# Exploring a minibinder for an anti-sigma factor antagonist

The target was an anti-sigma factor antagonist from Paenibacillus sp. J2TS4: MNPLSSRRFHTQYKETAHRITLYLSGELDLAASSSFRVISERVASRKEKPLVINLNELTYIDSSGIGQLVLLLKCRTEMNADFYVESIPSKIQRLFDMTGLTRFLKPVPPESATIPGGG

The starting design was a 93-residue minibinder: QDLEELLKGLSPEERRFVRERLAKEFWRAALQSLPREILKAFVDTWEKDGASSRAARILKKFFKAELENGDFDAVDLEDFEEFDRELAEVLAQ

Backbone model:
Amino acid sequence: MNPLSSRRFHTQYKETAHRITLYLSGELDLAASSSFRVISERVASRKEKPLVINLNELTYIDSSGIGQLVLLLKCRTEMNADFYVESIPSKIQRLFDMTGLTRFLKPVPPESATIPGGG
Amino acid sequence: QDLEELLKGLSPEERRFVRERLAKEFWRAALQSLPREILKAFVDTWEKDGASSRAARILKKFFKAELENGDFDAVDLEDFEEFDRELAEVLAQ
Repeated sequence: MNPLSSRRFHTQYKETAHRITLYLSGELDLAASSSFRVISERVASRKEKPLVINLNELTYIDSSGIGQLVLLLKCRTEMNADFYVESIPSKIQRLFDMTGLTRFLKPVPPESATIPGGG
Repeated sequence: QDLEELLKGLSPEERRFVRERLAKEFWRAALQSLPREILKAFVDTWEKDGASSRAARILKKFFKAELENGDFDAVDLEDFEEFDRELAEVLAQ
């Protein structure tokens, strides 16, 4: 089944006491930029909690999408706020590996969503 | 304002140009704020491990342009088209 409606970019927001998780689904490209910018600005400012980007349902990303993701990473870095990525599909992982971006897309630390300081 | 509505009156080539220009602006903003040590770490990694893909060579070009006196305007819009073509090839496999 070609779920064209499921290819449209969308996000889900989940917050626990220990982290914020933003699930990215569908195609992160230029058409997604307005909706991604809104949620990115919201989650970027939450410097008191780790931000985890879940890519399990991401099916496509292009140069504009990568730029938008790097911009979110940049904002978190400037605020000294934690930024992690989880559940990267193998095709998306290959993209990150081949572009050299993987080293900035740190995995969630092994003990729950946060390392000792988060609890 | 919906980007898709702004693009409606444009030819396929004009749409591509606008998309590539906007992608370049996202990258410019992202790179301008990265510490120089991080920019250098990326470039050094690509030079040591080899930027074997065209996408990696293009990103190295982006990072070097910013690291070396903000020469990012020298990055061609065709680089974004080639970058996207390579990404699409990987995702189609």

The site was largely helical. Binder helix 2 ran from target L30 across the stretch from S63 to L71. Binder helices 3 and 4 met the target between T99 and F104, while helix 5 covered target Y60, D62, S63, L95 and M98.

Each mutant was built on the running best. All structures and binding outcomes here were computed, and none was tested experimentally.

## L87->N

Predicted affinity for L87->N was compromised. In binder helix 5, L87 had rested against target D62 and L95. The mutant could not be placed reliably on the target, perhaps because polar asparagine was a poor partner for L95.

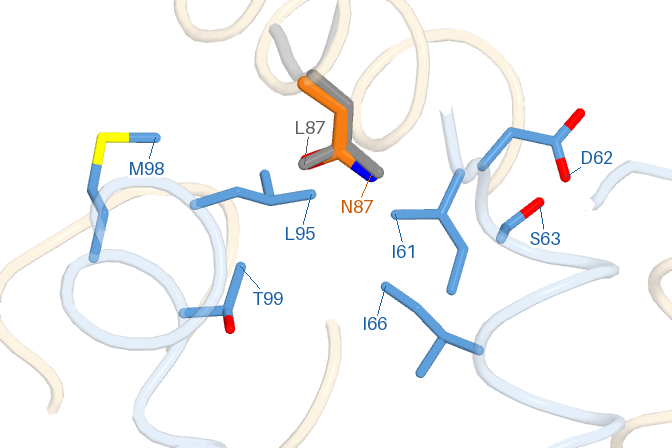
L87->N, with the old side chain in gray, the new one in orange and target residues, including D62 and L95, in blue. The close-ups each come from a single predicted structure, whose polar contacts are dashed; the description keeps to bonds found in a majority of the models.

## F80->M + L91->I

Following F80->M + L91->I, the binder was expected to bind less tightly. Both positions lay in helix 5. Residue 80 only grazed target S63 before and after. Isoleucine at 91 kept a backbone hydrogen bond to target K91 but stopped packing against it, and binder E86 lost target M98. Thinner packing may explain the decline, though neither substitution was tested alone.

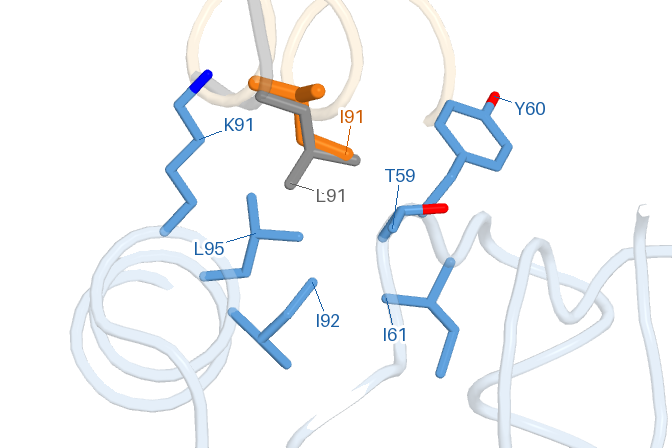
L91->I beside target Y60, K91 and L95.

## A30->D + L91->K

Think of A30->D + L91->K as a large predicted downgrade. Binder A30, in helix 2, had touched target V70 and L71, while binder L91 had met target Y60, K91 and L95. No dependable binding arrangement emerged. Burying a charge in either greasy patch could have been responsible.

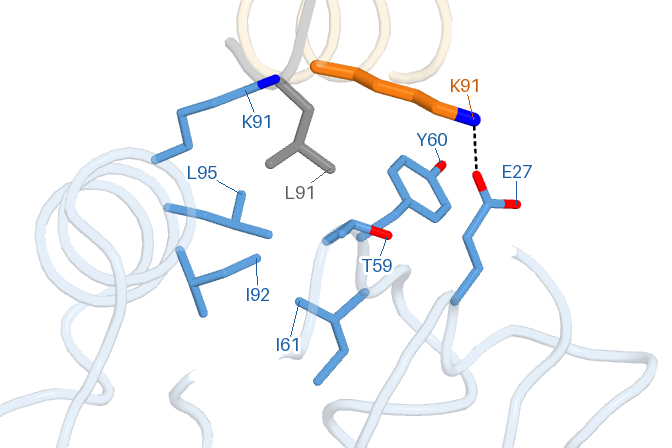
L91->K with target Y60, K91 and L95.

## L3->I + D84->T

After L3->I + D84->T, the binder showed a steep loss in computed affinity. L3, in helix 1, had touched target L30. D84, in helix 5, had hydrogen-bonded to both the backbone and side chain of target S63, despite the like charge of target D62 nearby. Disrupting those bonds was a plausible cause, but the mutant's placement was uncertain and the two effects could not be separated.

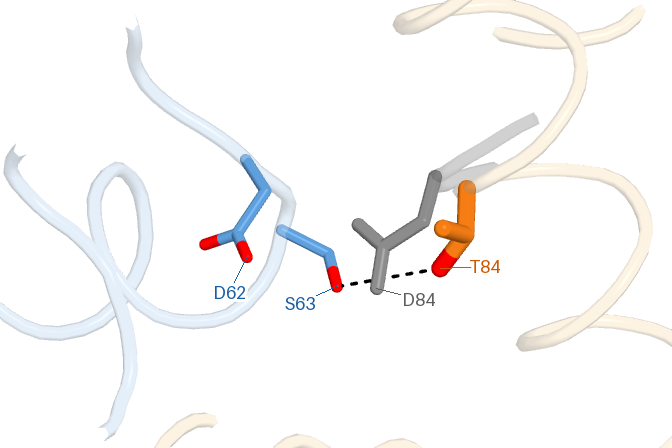
D84->T beside target D62 and S63.

## L22->K

Predicted affinity for L22->K improved, and this mutant became the running best. Like leucine, lysine at this helix 2 position leaned on target L30, while binder S33 lost a hydrogen bond to target E78. These contacts did not explain the gain. Lysine may have suited the interface edge, where its hydrocarbon stem could pack while its charge stayed in water.

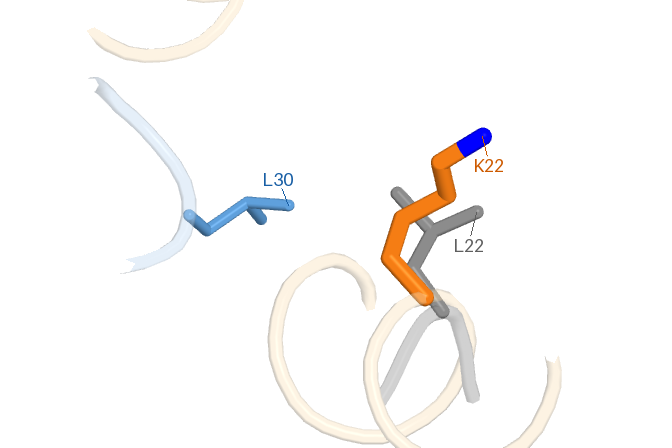
L22->K next to target L30.

## F26->S

Following F26->S, the binder was predicted to hold the target less tightly. The helix 2 phenylalanine had covered target S33, G67 and Q68, whereas serine only skimmed target S64, G67 and Q68. Binder I38 picked up target T77, but serine was probably too small and polar to replace the ring.

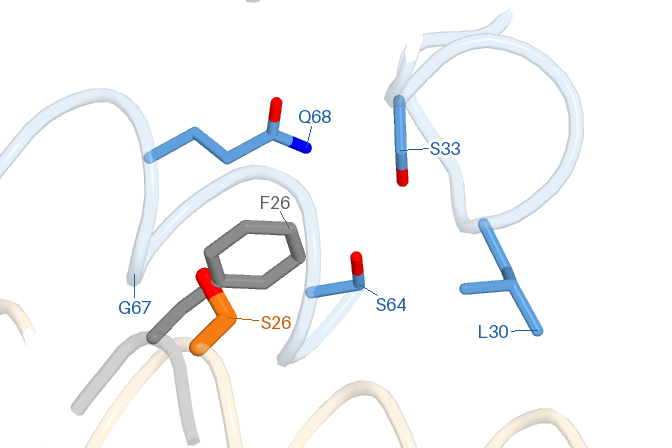
F26->S with target S33, S64, G67 and Q68.

## W27->F

W27->F amounted to a downgrade in modeled binding. The helix 2 tryptophan had hydrogen-bonded to the backbone of target S63 and lain across I66, G67 and V70. Phenylalanine, which lacks the ring NH for that bond, touched only S63. New contacts from binder A30, L34 and F80 apparently did not compensate.

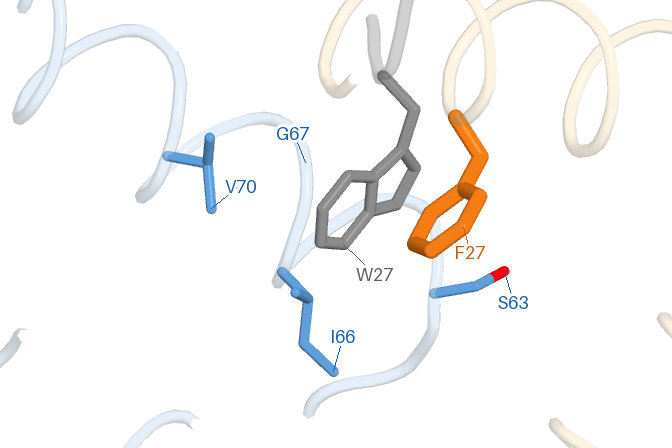
W27->F with target S63, I66, G67 and V70.

## A23->E

After A23->E, predicted affinity fell below that of the running best. The helix 2 alanine had nestled against target S63 and S64. Glutamate gave up that fit and brought a negative charge near target D62, suggesting repulsion. Binder W27 and A30 also lost touch with target V70.

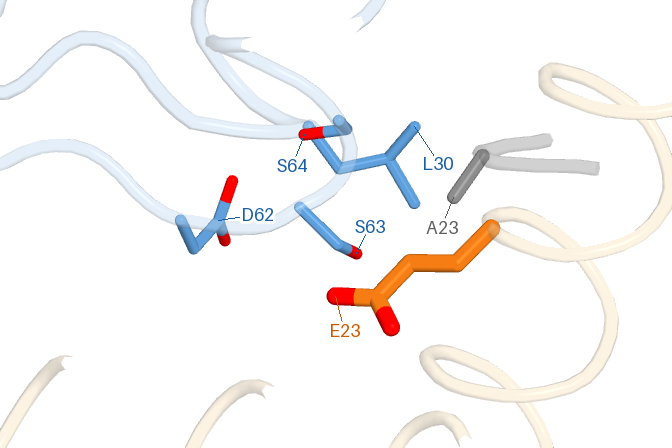
A23->E near target D62, S63 and S64.

## F26->I

Computed affinity for F26->I improved, so it joined L22->K in the running best. Isoleucine kept target G67 and Q68 and traded target S33 for S64. Elsewhere, binder L3 gained target A31 and binder I38 gained target T77. A compact, branched hydrophobe seemed to fit this surface better than a broad ring.

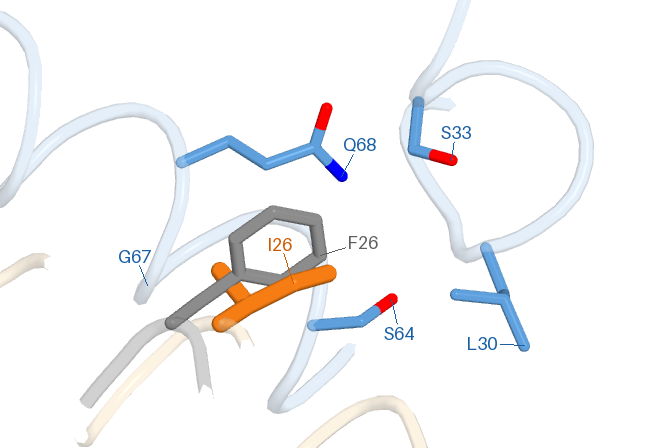
F26->I with target S33, S64, G67 and Q68.

## F83->L + L87->W

Following F83->L + L87->W, the binder was expected to bind far less tightly. In helix 5, shrinking residue 83 surrendered target I66 and T99, which the new tryptophan took over. However, binder I26, D84 and V90 lost packing against target S64, S63 and R94, respectively. Redistributing the bulk may have disturbed the wider fit, though neither substitution could be blamed individually.

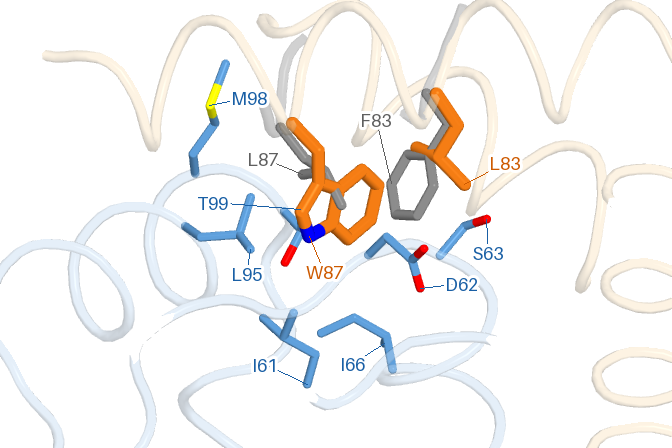
F83->L + L87->W with target D62, S63, I66, L95 and T99.

## W27->F alongside I26

Think of W27->F, now in a binder carrying I26, as a major predicted downgrade. This time phenylalanine reached target S63, I66 and G67, but again lacked the S63 backbone hydrogen bond and the V70 contact. Losses in both backgrounds suggested that tryptophan's donor group, its reach or both mattered.

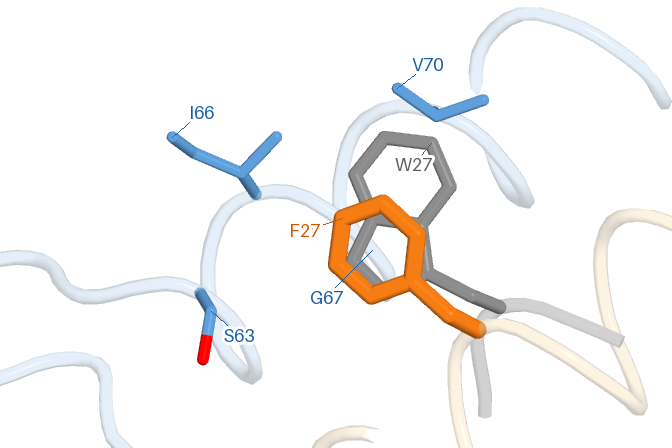
W27->F beside target S63, I66, G67 and V70.

## I26->M

After I26->M, the binder showed a loss in modeled affinity. Methionine stretched to target L30 and S33 but left G67, and binder A23 lost target S64. Its extra reach apparently counted for less than the fit of the stiffer isoleucine.

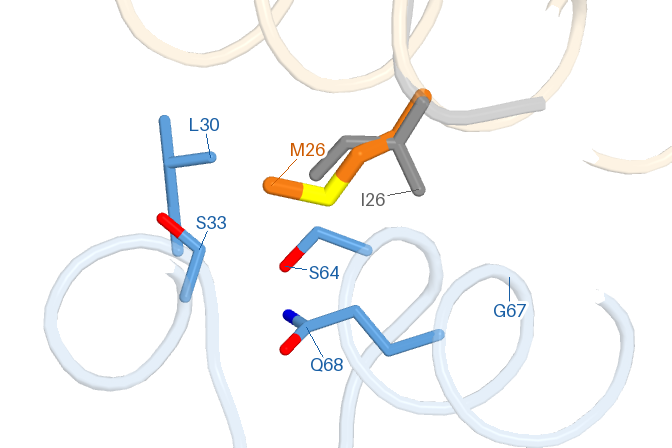
I26->M with target L30, S33, S64, G67 and Q68.

## D49->A

Predicted affinity for D49->A was essentially unaltered, and the running best kept D49. This helix 3 aspartate had touched target R103, while alanine made no lasting contact. The interaction therefore seemed to contribute little.

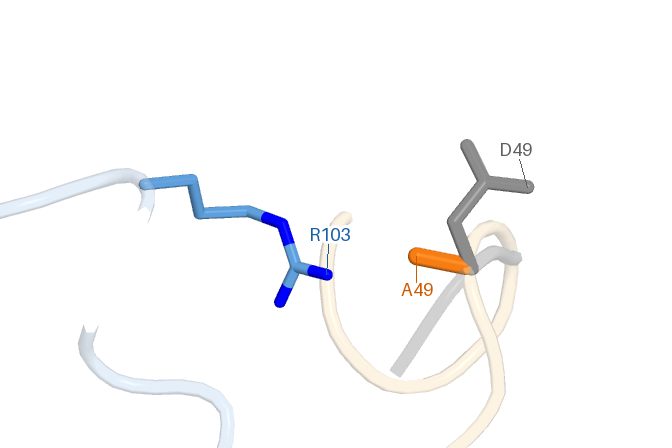
D49->A near target R103.

## I26->N

Following I26->N, the binder was predicted to bind much more weakly. Asparagine formed a hydrogen bond to target S64 but gave up packing against S64, G67 and Q68. Binder A29 also lost a backbone hydrogen bond to target K74. As with serine, a polar side chain appeared to be a poor replacement for hydrophobic cover.

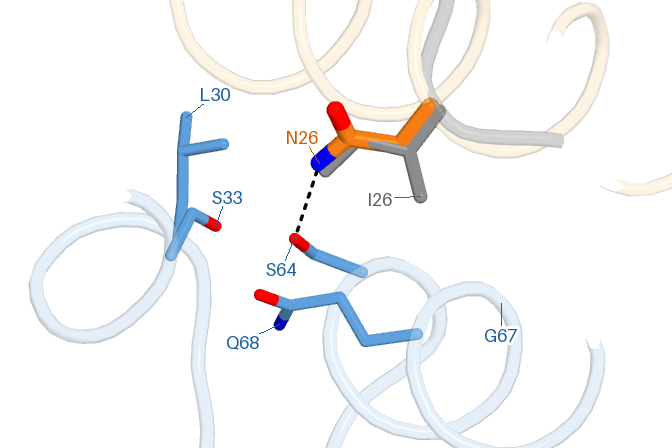
I26->N with target S64, G67 and Q68.

## L59->F

L59->F was a downgrade in computed binding. In helix 4, leucine had met target T99 and L101. Phenylalanine kept L101 but exchanged T99 for target I66, while binder I26 lost target S64 and binder I38 lost target T77. The larger ring may have nudged the interface out of register.

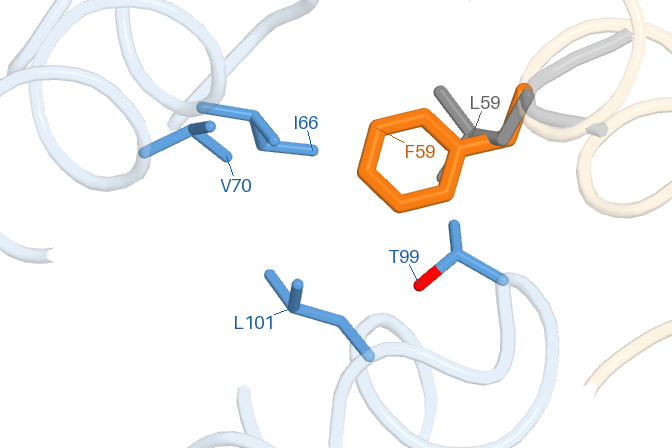
L59->F with target I66, T99 and L101.

## A23->T + I38->L

After A23->T + I38->L, the binder showed a gain in predicted affinity, and both substitutions entered the running best. Threonine kept target S64 and added S63 without bringing a charge near D62. In helix 3, residue 38 switched from target T77 to F104, a natural partner for leucine. Binder A29 also gained target L71. Either substitution, or both, could have supplied the benefit.

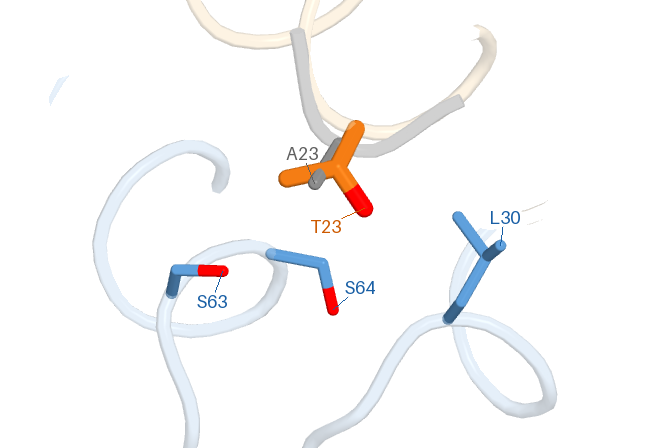
A23->T with target L30, S63 and S64.

## A30->M

Modeled affinity for A30->M was compromised. Methionine touched target V70 and L71, just as alanine had. Despite new contacts elsewhere, binder W27 lost target V70, and binder A29 lost both target L71 and its backbone hydrogen bond to K74. The added bulk probably displaced its neighbors.

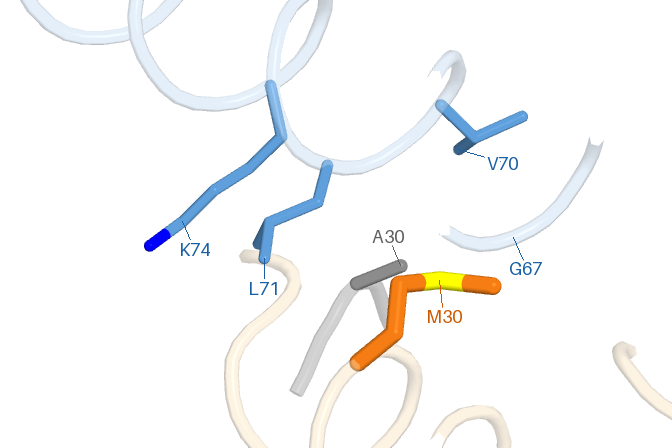
A30->M with target V70, L71 and K74.

## The final design

The overall best carried L22->K + A23->T + F26->I + I38->L and was predicted to bind far better than the starting design, with a confidently modeled interface.

Its sequence was: QDLEELLKGLSPEERRFVRERKTKEIWRAALQSLPRELLKAFVDTWEKDGASSRAARILKKFFKAELENGDFDAVDLEDFEEFDRELAEVLAQ

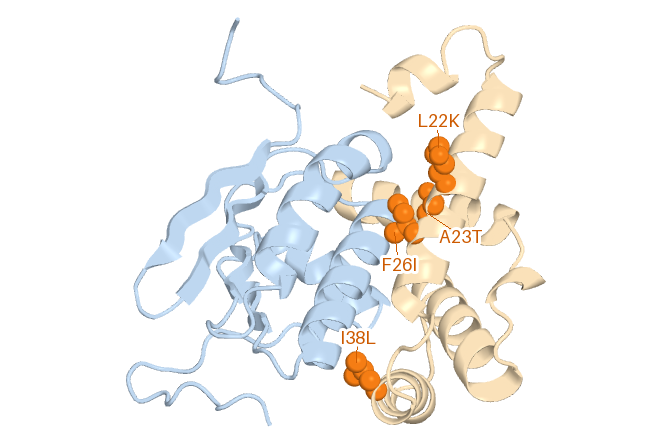
The final complex, with the target in pale blue, the binder in pale orange and side chains that differ from the start as orange spheres.

## What this target wants from a binder

Along binder helix 2, the predictions favored close fit: isoleucine at 26 over target G67 and Q68, tryptophan at 27 bonded to the target S63 backbone, and a small alanine at 30 against target V70 and L71. Lysine was preferred to leucine at 22. A small, uncharged threonine at 23 and leucine at 38 in helix 3 were favored as a pair.

Elsewhere, the predictions favored keeping binder L59, F83, L87 and L91 as hydrophobic cover for target I66, L95, T99 and L101, with binder D84 bonded to target S63. The evidence for 83, 84 and 91 came only from double mutants. Binder D49 appeared dispensable, despite its salt bridge to target R103 in the final model.

The predictions argued against polar side chains at binder 26 or 87, an acid at 23, extra bulk at 30 or 59 and, less certainly, charges at 30 or 91. Reaching new target residues was no guarantee of better predicted binding, especially when neighboring contacts were lost in exchange.